# Substitutions in a minibinder against cysteine-rich repeat secretory protein 38

The target is the Gnk2-homologous domain of cysteine-rich repeat secretory protein 38 from Arabidopsis thaliana.

Target sequence: FENRFYLYNVKNVSDPSTFNSQTKALLTELTKKATTRDNQKLFATGEKNIGKNKLYGLVQCTRDLKSITCKACLNGIIGELPNCCDGKEGGRVVGGSCNFRYEIYPF

Starting binder sequence: MRYGAKSEEEAEERLRNWLGGLFDEEYVPESIGLSAEAIKAIALRQFQEYARLLIEDEELADRLAERIFREMVARQ

Co-folded model of the target and the binder:
Amino acid sequence: FENRFYLYNVKNVSDPSTFNSQTKALLTELTKKATTRDNQKLFATGEKNIGKNKLYGLVQCTRDLKSITCKACLNGIIGELPNCCDGKEGGRVVGGSCNFRYEIYPF
Amino acid sequence: MRYGAKSEEEAEERLRNWLGGLFDEEYVPESIGLSAEAIKAIALRQFQEYARLLIEDEELADRLAERIFREMVARQ
């Protein structure tokens, strides 16, 4: 019931279990980068190789959040991965205060 | 440290790329109890935050993001 929506790519990956865990790992790593003391933007991007594919990620919080609140917001929407994006080649969760995106292509 | 676009052309390209997933037929939007207008408001807010990363003048960033957003919505 939080103010958020999902988008997912209709294309399925061949190994959902591995892909889902690597997606969560990347977005979790980016959340840490976005919320370091030196990161005034509350924003991070990154990439990770997964077999023959490359996974690209982005996380961002609105500037009104503190680092602790931003981390909580991003971890919350990362927890939605099984509901929004299970085994999908791309996904986004967009909330009122934070969002993430992942794709297997640079964006 | 700076995170920004090197030109207005680059800024618009990155902004349109951010929006691409919202209007691409290969993507399925899904929400819990949100109206179409609520979804647009949430998307625009996050889009403006992204634009502020690219363009240092926040008022210009907000206006450019809103203009591009309206153009993309109108093409629906």

All structures and binding outcomes described here are computed predictions, not measurements.

## 1. E26Q and E30V

The first design replaces two binder glutamates. E26, in a loop, forms a salt bridge with target K11 and a backbone hydrogen bond with V10. E30, in the binder's strand, pairs with the backbone of target Y6.

The modelled interface improves, and this design becomes the current lead, carrying both substitutions forward. The backbone bonds persist, Q26 touches and hydrogen-bonds to target N9, and V30 lies against target Y6 and Y8. Binder P29 also meets target L7. Valine suits strands and can cover aromatic rings, which may help, but either substitution could account for the gain.

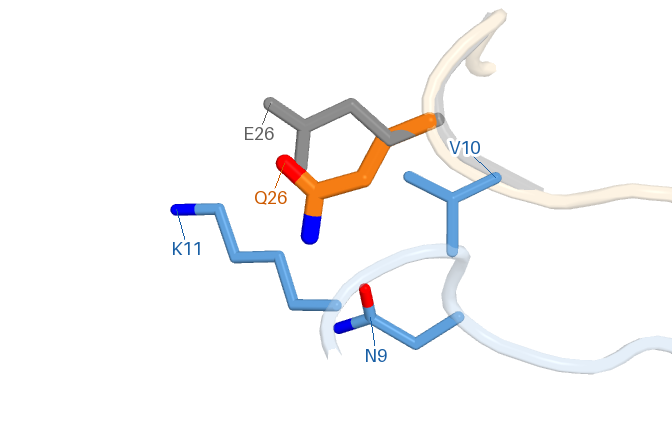
E26Q beside target N9, V10 and K11, with the old side chain gray, the new one orange and target residues blue. Dashes in these pictures mark polar contacts in a single prediction; the description keeps to bonds found in a majority of the models.

## 2. V30L and E49Y

Binder V30 rests against target Y6 and Y8. Binder E49, in helix 2, lies along target Q60, T62 and R63, hydrogen-bonding through its backbone to Q60 and through its side chain to the backbone of R63.

Together, the substitutions are predicted to be deleterious. L30 no longer reaches Y8, and Y49 touches T62 and R63 without the glutamate's hydrogen bonds. Poorer strand packing, lost polar anchoring or both may be responsible.

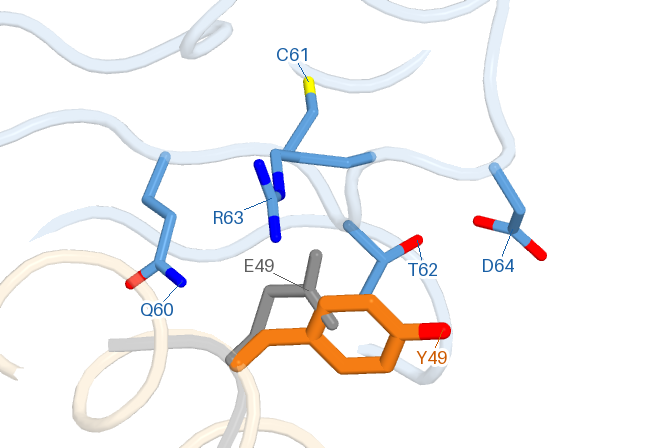
E49Y with target residues Q60 through D64.

## 3. Y27F and Q46H

On the binder's strand, Y27 contacts target L7, Y8, N9 and E103 and hydrogen-bonds to E103 and Y105. In helix 2, Q46 touches target V94 and C98 and bonds to N99 and the backbones of G95 and G96.

The modelled interaction gets weaker than in the current lead. Lacking a hydroxyl, F27 loses the tyrosine's hydrogen bonds, and it also leaves Y8. H46 keeps the bonds to G95 and N99 but not G96. Either loss of polar contact could matter.

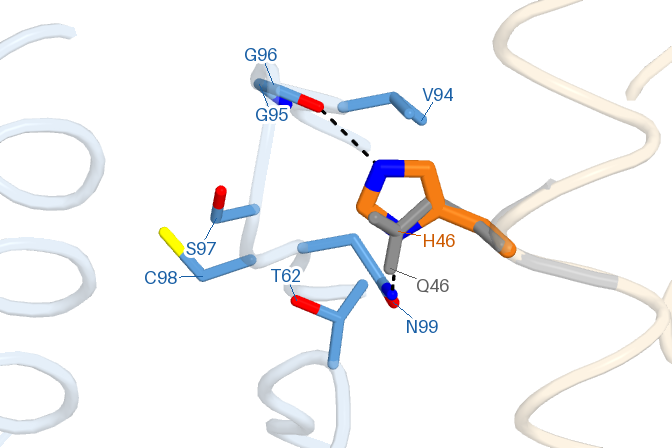
Q46H with target T62 and residues V94 through N99.

## 4. G21Y and E58Q

G21, in binder helix 1, only grazes target L7, R92 and R101, while E58, in helix 3, forms a salt bridge with target R63.

By the model, this design is less likely to bind. Y21 leans on R92 and R101, but the salt bridge disappears, as does the hydrogen bond from the backbone of binder N17 to target R101. The cost may come from the missing charge or from added bulk on helix 1.

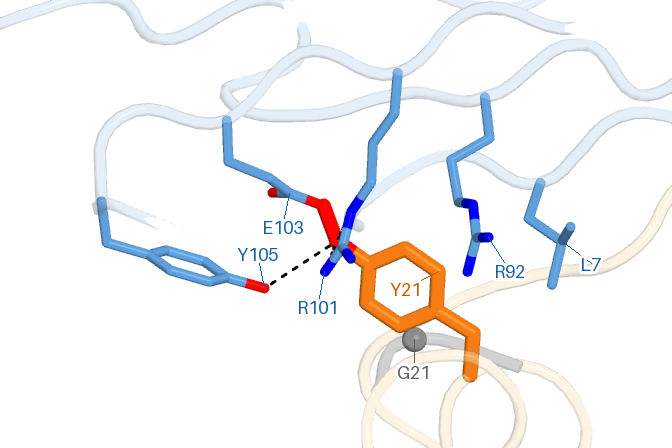
G21Y among target L7, R92, R101, E103 and Y105.

## 5. L22E

Binder L22 projects from helix 1 onto F5 and L7, two hydrophobic residues of a target strand.

With glutamate here, the modelled interface deteriorates. E22 finds no lasting partner, and the binder shifts position: its Y3 gains contacts with target T45, L58 and F107, while its Y27 loses the hydrogen bond to target Y105. A carboxylate is probably a poor replacement for leucine against this nonpolar surface.

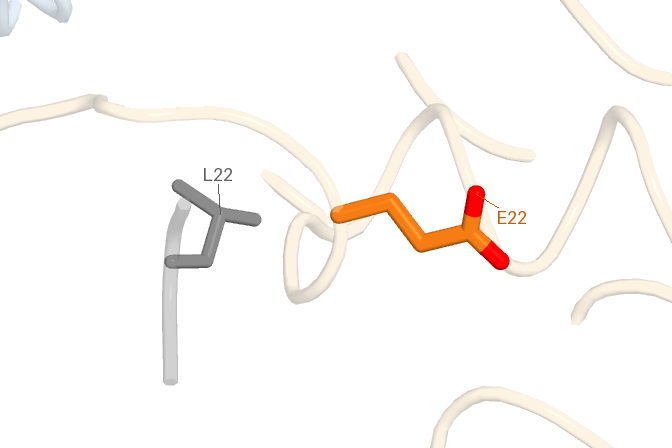
L22E, with the old binder superimposed on the new pose.

## 6. R52G

In the current lead, R52 of binder helix 2 makes only glancing contact with target R63.

Removing its side chain is predicted to be deleterious. G52 has no persistent contact with the target, binder E58 now lies against R63, and binder N17 loses its bond to target R101. Since the arginine touches so little, the likelier cause is glycine's tendency to destabilize a helix.

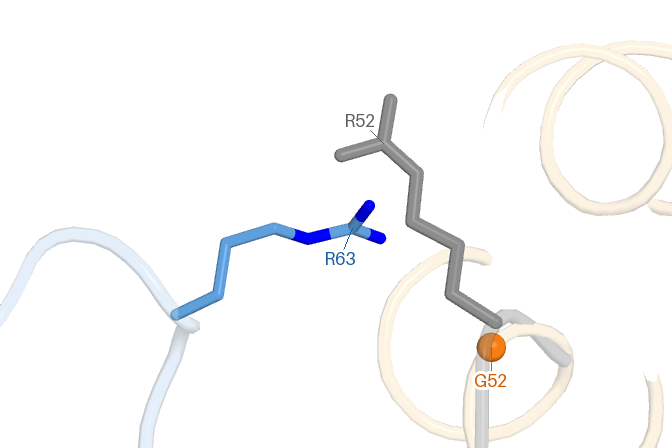
R52G near target R63.

## 7. E49D

This substitution keeps the charge of binder E49 but removes a methylene from the side chain that runs along target Q60, T62 and R63.

The modelled interaction gets much weaker. D49 retains only its backbone hydrogen bond to Q60, and nearby binder Q46 loses its bond to target G96 while gaining one to C98. Aspartate appears too short to reach the backbone of R63, so negative charge alone does not seem sufficient.

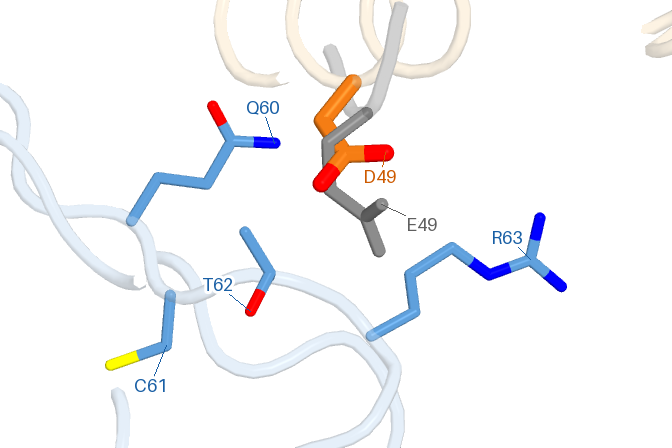
E49D beside target Q60, C61, T62 and R63.

## 8. V28L

V28, in the binder's strand, pairs with the backbone of target Y8 and also rests against that residue.

Leucine makes the design less likely to bind, by the model. L28 preserves both interactions and adds contact with target V10, so the contacts do not explain the result. Valine's stronger preference for a strand conformation may matter more than the extra reach.

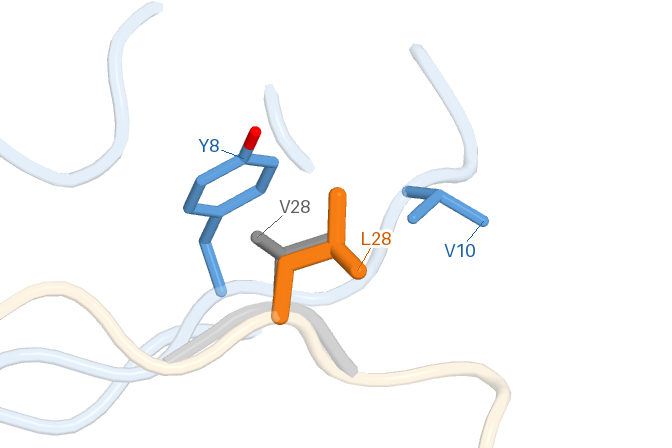
V28L with target Y8 and V10.

## 9. I32Y and L53D

Binder I32 sits in a loop with no regular target partner, whereas L53, in helix 2, lies against target K41 and F43.

The modelled interface deteriorates. Y32 does reach target Y6, and D53 adds hydrogen bonds to target K41 and Q60 and a salt bridge with R63, but binder N17 and P29 lose their contacts. Stripping water from a carboxylate beside F43 may cost more than the new bonds return, although the effect of I32Y cannot be separated.

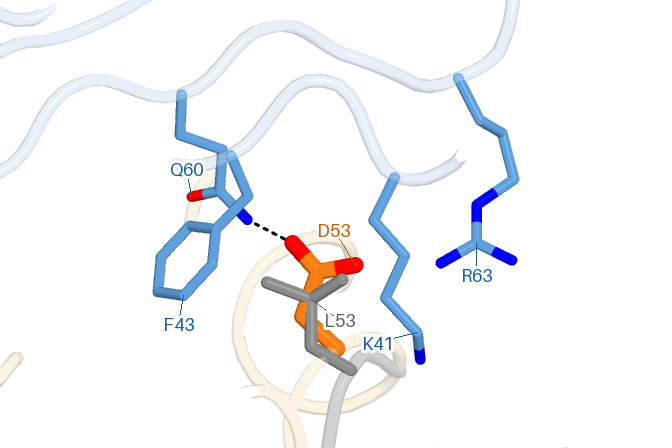
L53D among target K41, F43, Q60 and R63.

## 10. L22S

A small, uncharged polar residue replaces the binder leucine that covers target F5 and L7.

Relative to the current lead, the modelled interaction gets weaker. S22 hydrogen-bonds to target R92 but touches neither hydrophobic residue, and binder P29 also parts from L7. Taken with L22E, this suggests that losing nonpolar coverage is costly even when no charge is introduced.

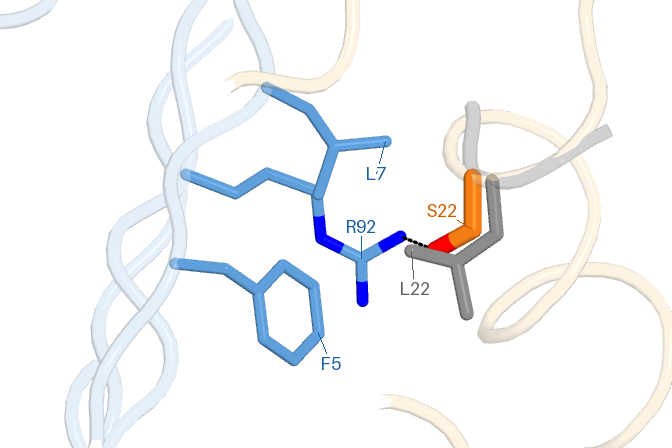
L22S with target F5, L7 and R92.

## 11. L22I and E49Q

Binder L22, over target F5 and L7, becomes its isomer. Binder E49, alongside target Q60, T62 and R63, becomes the corresponding amide.

The pair is predicted to be deleterious. I22 reaches L7 but not F5. Q49 keeps the glutamate's hydrogen bonds, yet fits closely against only T62. Shape at position 22 and charge at position 49 are both plausible causes.

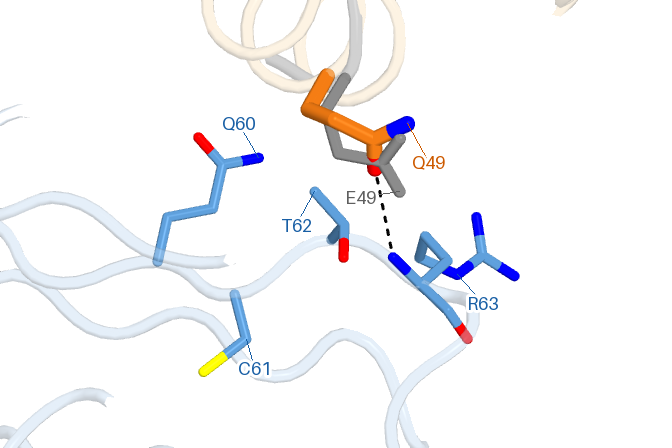
E49Q beside target Q60, C61, T62 and R63.

## 12. M1L and E49N

The binder's terminal M1, which has no stable target contact, becomes leucine. Asparagine replaces E49, whose side chain bonds to the backbone of target R63.

The model rates this design less likely to bind. L1 remains free of the target, while N49 bonds to target Q60 and the backbone of C61 and loses R63. As with aspartate, short reach is a likely problem, though a contribution from M1L is not excluded.

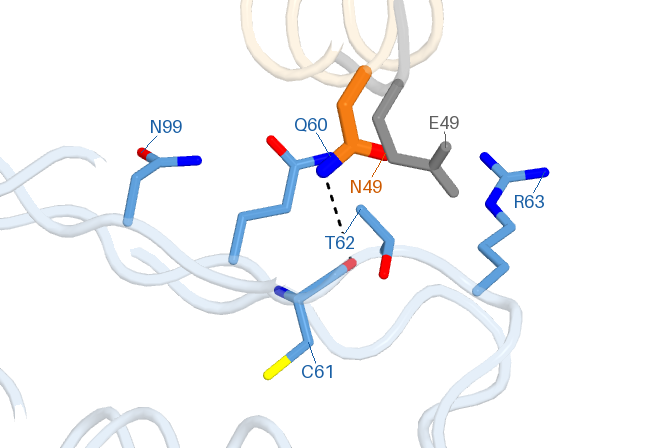
E49N with target residues Q60 through R63 and N99.

## 13. G21W

Tryptophan replaces the glycine in binder helix 1 that lightly brushes target L7, R92 and R101.

The modelled interface deteriorates. W21 spreads over target F5, L7 and R92, but binder L22 loses F5 and binder N17 loses its bond to R101. The large ring seems to gain its contacts at its neighbors' expense, a reading that also fits the design containing G21Y.

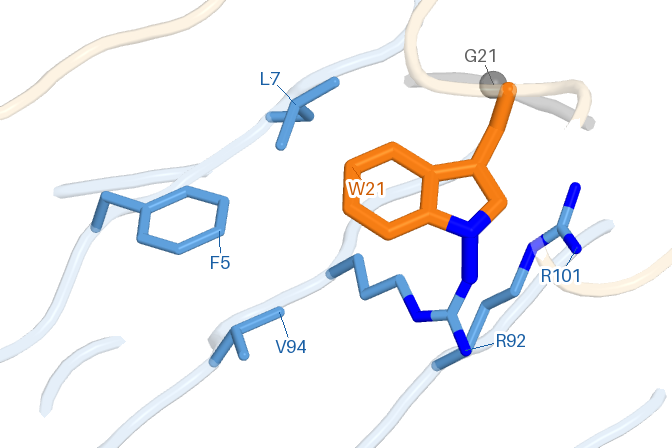
G21W among target F5, L7, R92, V94 and R101.

## 14. L22D

Here a short acidic side chain takes the place of binder L22 above target F5 and L7.

The substitution is predicted to be deleterious. D22 leaves both residues and hydrogen-bonds to target Y105. Elsewhere, binder P29 loses L7, and binder E49 loses its bond to the backbone of target R63. As with serine, a new polar bond apparently cannot make up for the missing hydrophobic contact.

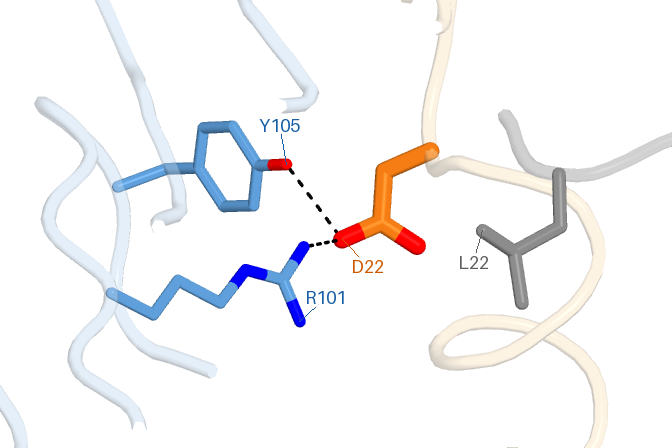
L22D near target R101 and Y105, with the old binder superimposed on the new pose.

## 15. W18L

W18, in binder helix 1, hydrogen-bonds through its backbone to target R92.

With leucine in its place, the design is far less likely to bind, by the model. That bond survives, although binder N17 loses target R101 and binder Q46 loses target C98. These modest changes hardly explain so large an effect. The indole may support the binder's own fold and so position its helices.

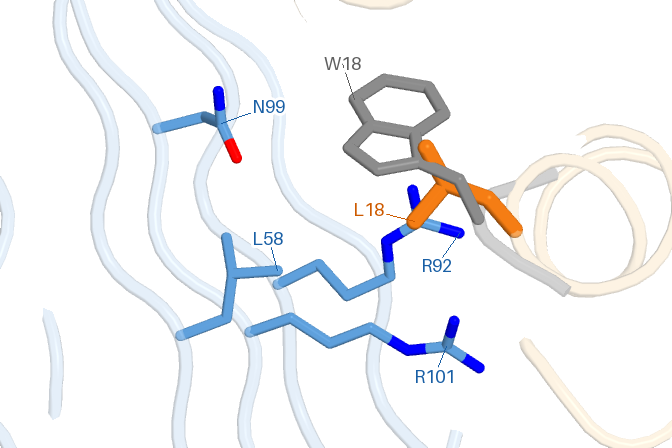
W18L with target L58, R92, N99 and R101.

## 16. N17F

Phenylalanine replaces binder N17, the helix 1 residue whose backbone accepts a hydrogen bond from target R101.

The modelled interaction gets weaker. F17 settles against target Y105 and F107, but the R101 bond is gone, binder L22 loses target F5, and binder Y50 loses target F43. The new aromatic contacts may draw helix 1 away from a more favorable position.

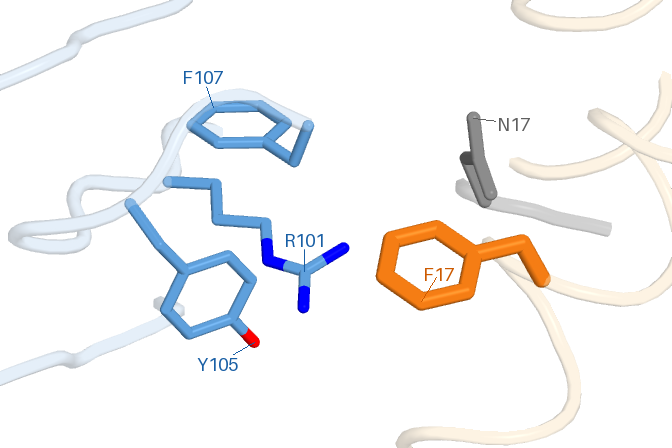
N17F beside target R101, Y105 and F107.

## 17. L34S and Q46Y

L34, in a binder loop, touches target N3 and R4. Binder Q46 fits against target V94 and C98 and hydrogen-bonds to G95, G96 and N99.

The modelled interface deteriorates sharply. S34 keeps only N3. Y46 extends to target Q60 and T62 and bonds to the backbones of G95, S97 and C98, but the bonds to G96 and N99 vanish. Binder P29 and V30 also lose target L7 and Y8, respectively. Tyrosine may wedge the binder out of position, though the smaller residue at 34 could share the blame.

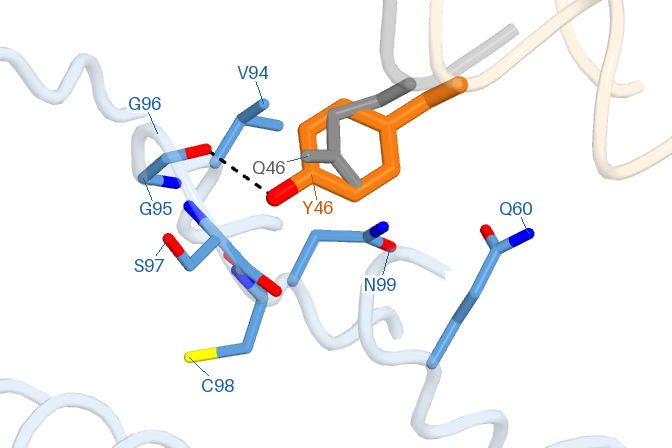
Q46Y with target Q60 and residues V94 through N99.

## 18. G20A

This substitution adds a methyl group to binder G20, a helix 1 residue without sustained target contact.

It is predicted to be neutral, and the current lead is retained. A20 also stays clear of the target, which probably explains the tolerance. Binder Y50 loses target F43, suggesting that this contact matters little by itself.

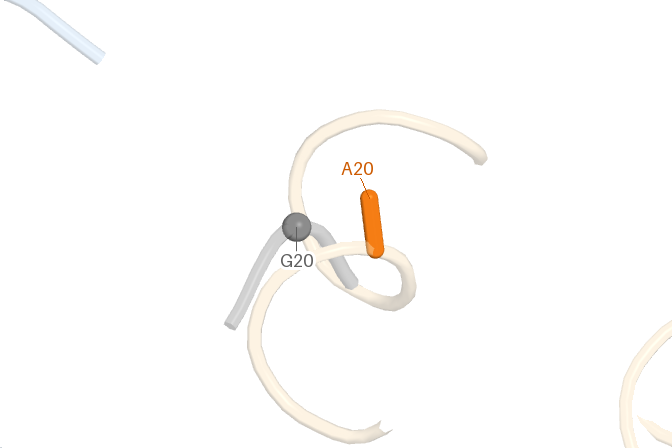
Close-up of G20A in the binder.

## 19. P29L

Binder P29 lies in the strand between V28 and V30 and touches target L7.

Leucine is predicted to be beneficial, and this design becomes the current lead. L29 keeps L7 and also reaches target F5. The gain plausibly comes from covering more of the hydrophobic patch, and removing proline may also let the strand adopt a more regular shape.

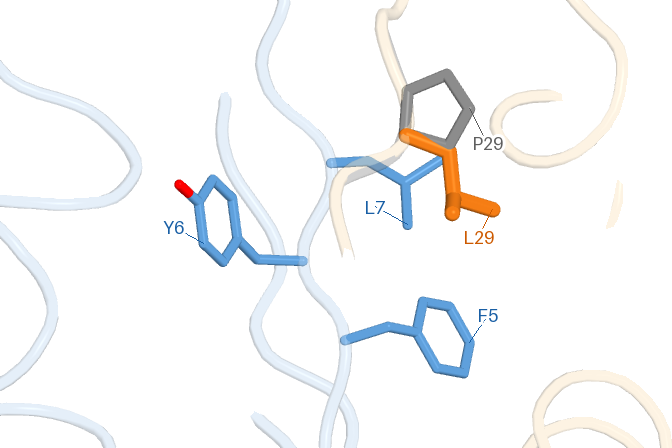
P29L with target F5, Y6 and L7.

## The best design and what the predictions favor

The best design overall is design 19, which carries E26Q, P29L and E30V. By the model, it is far more likely to bind than the starting binder, and its interface is predicted with confidence.

Final binder sequence: MRYGAKSEEEAEERLRNWLGGLFDEQYVLVSIGLSAEAIKAIALRQFQEYARLLIEDEELADRLAERIFREMVARQ

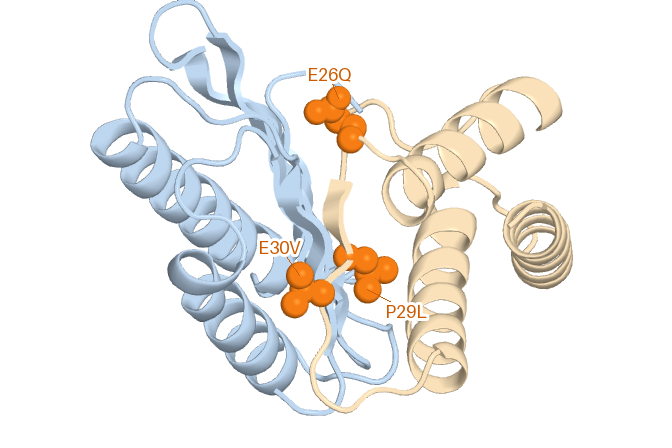
The whole final complex, with the target pale blue, the binder pale orange and the side chains that differ from the start as orange spheres.

The predictions favor a binder strand and adjoining loop that pair with the backbone of target Y6, Y8 and V10. Valines at binder positions 28 and 30 suit the target's tyrosines, and leucines at 22 and 29 cover target F5 and L7. Binder Q26 and Y27 add side-chain hydrogen bonds, although the evidence for these two and for V30 comes from paired substitutions.

Along binder helix 2, the model prefers polar side chains of the proper reach: glutamine at 46 for target G95, G96 and N99, and glutamate at 49 for the stretch from target Q60 to R63. The best design also keeps L53 against target F43 and salt bridges from R45 and E58 to target D64 and R63, respectively. In helix 1, tryptophan is strongly favored over leucine at 18.

The predictions argue against polar residues at binder position 22, shorter side chains at 49, aromatic rings at 17 or 21, and glycine at 52. Added contacts tend not to help the modelled interface when they displace existing hydrophobic packing or hydrogen bonds.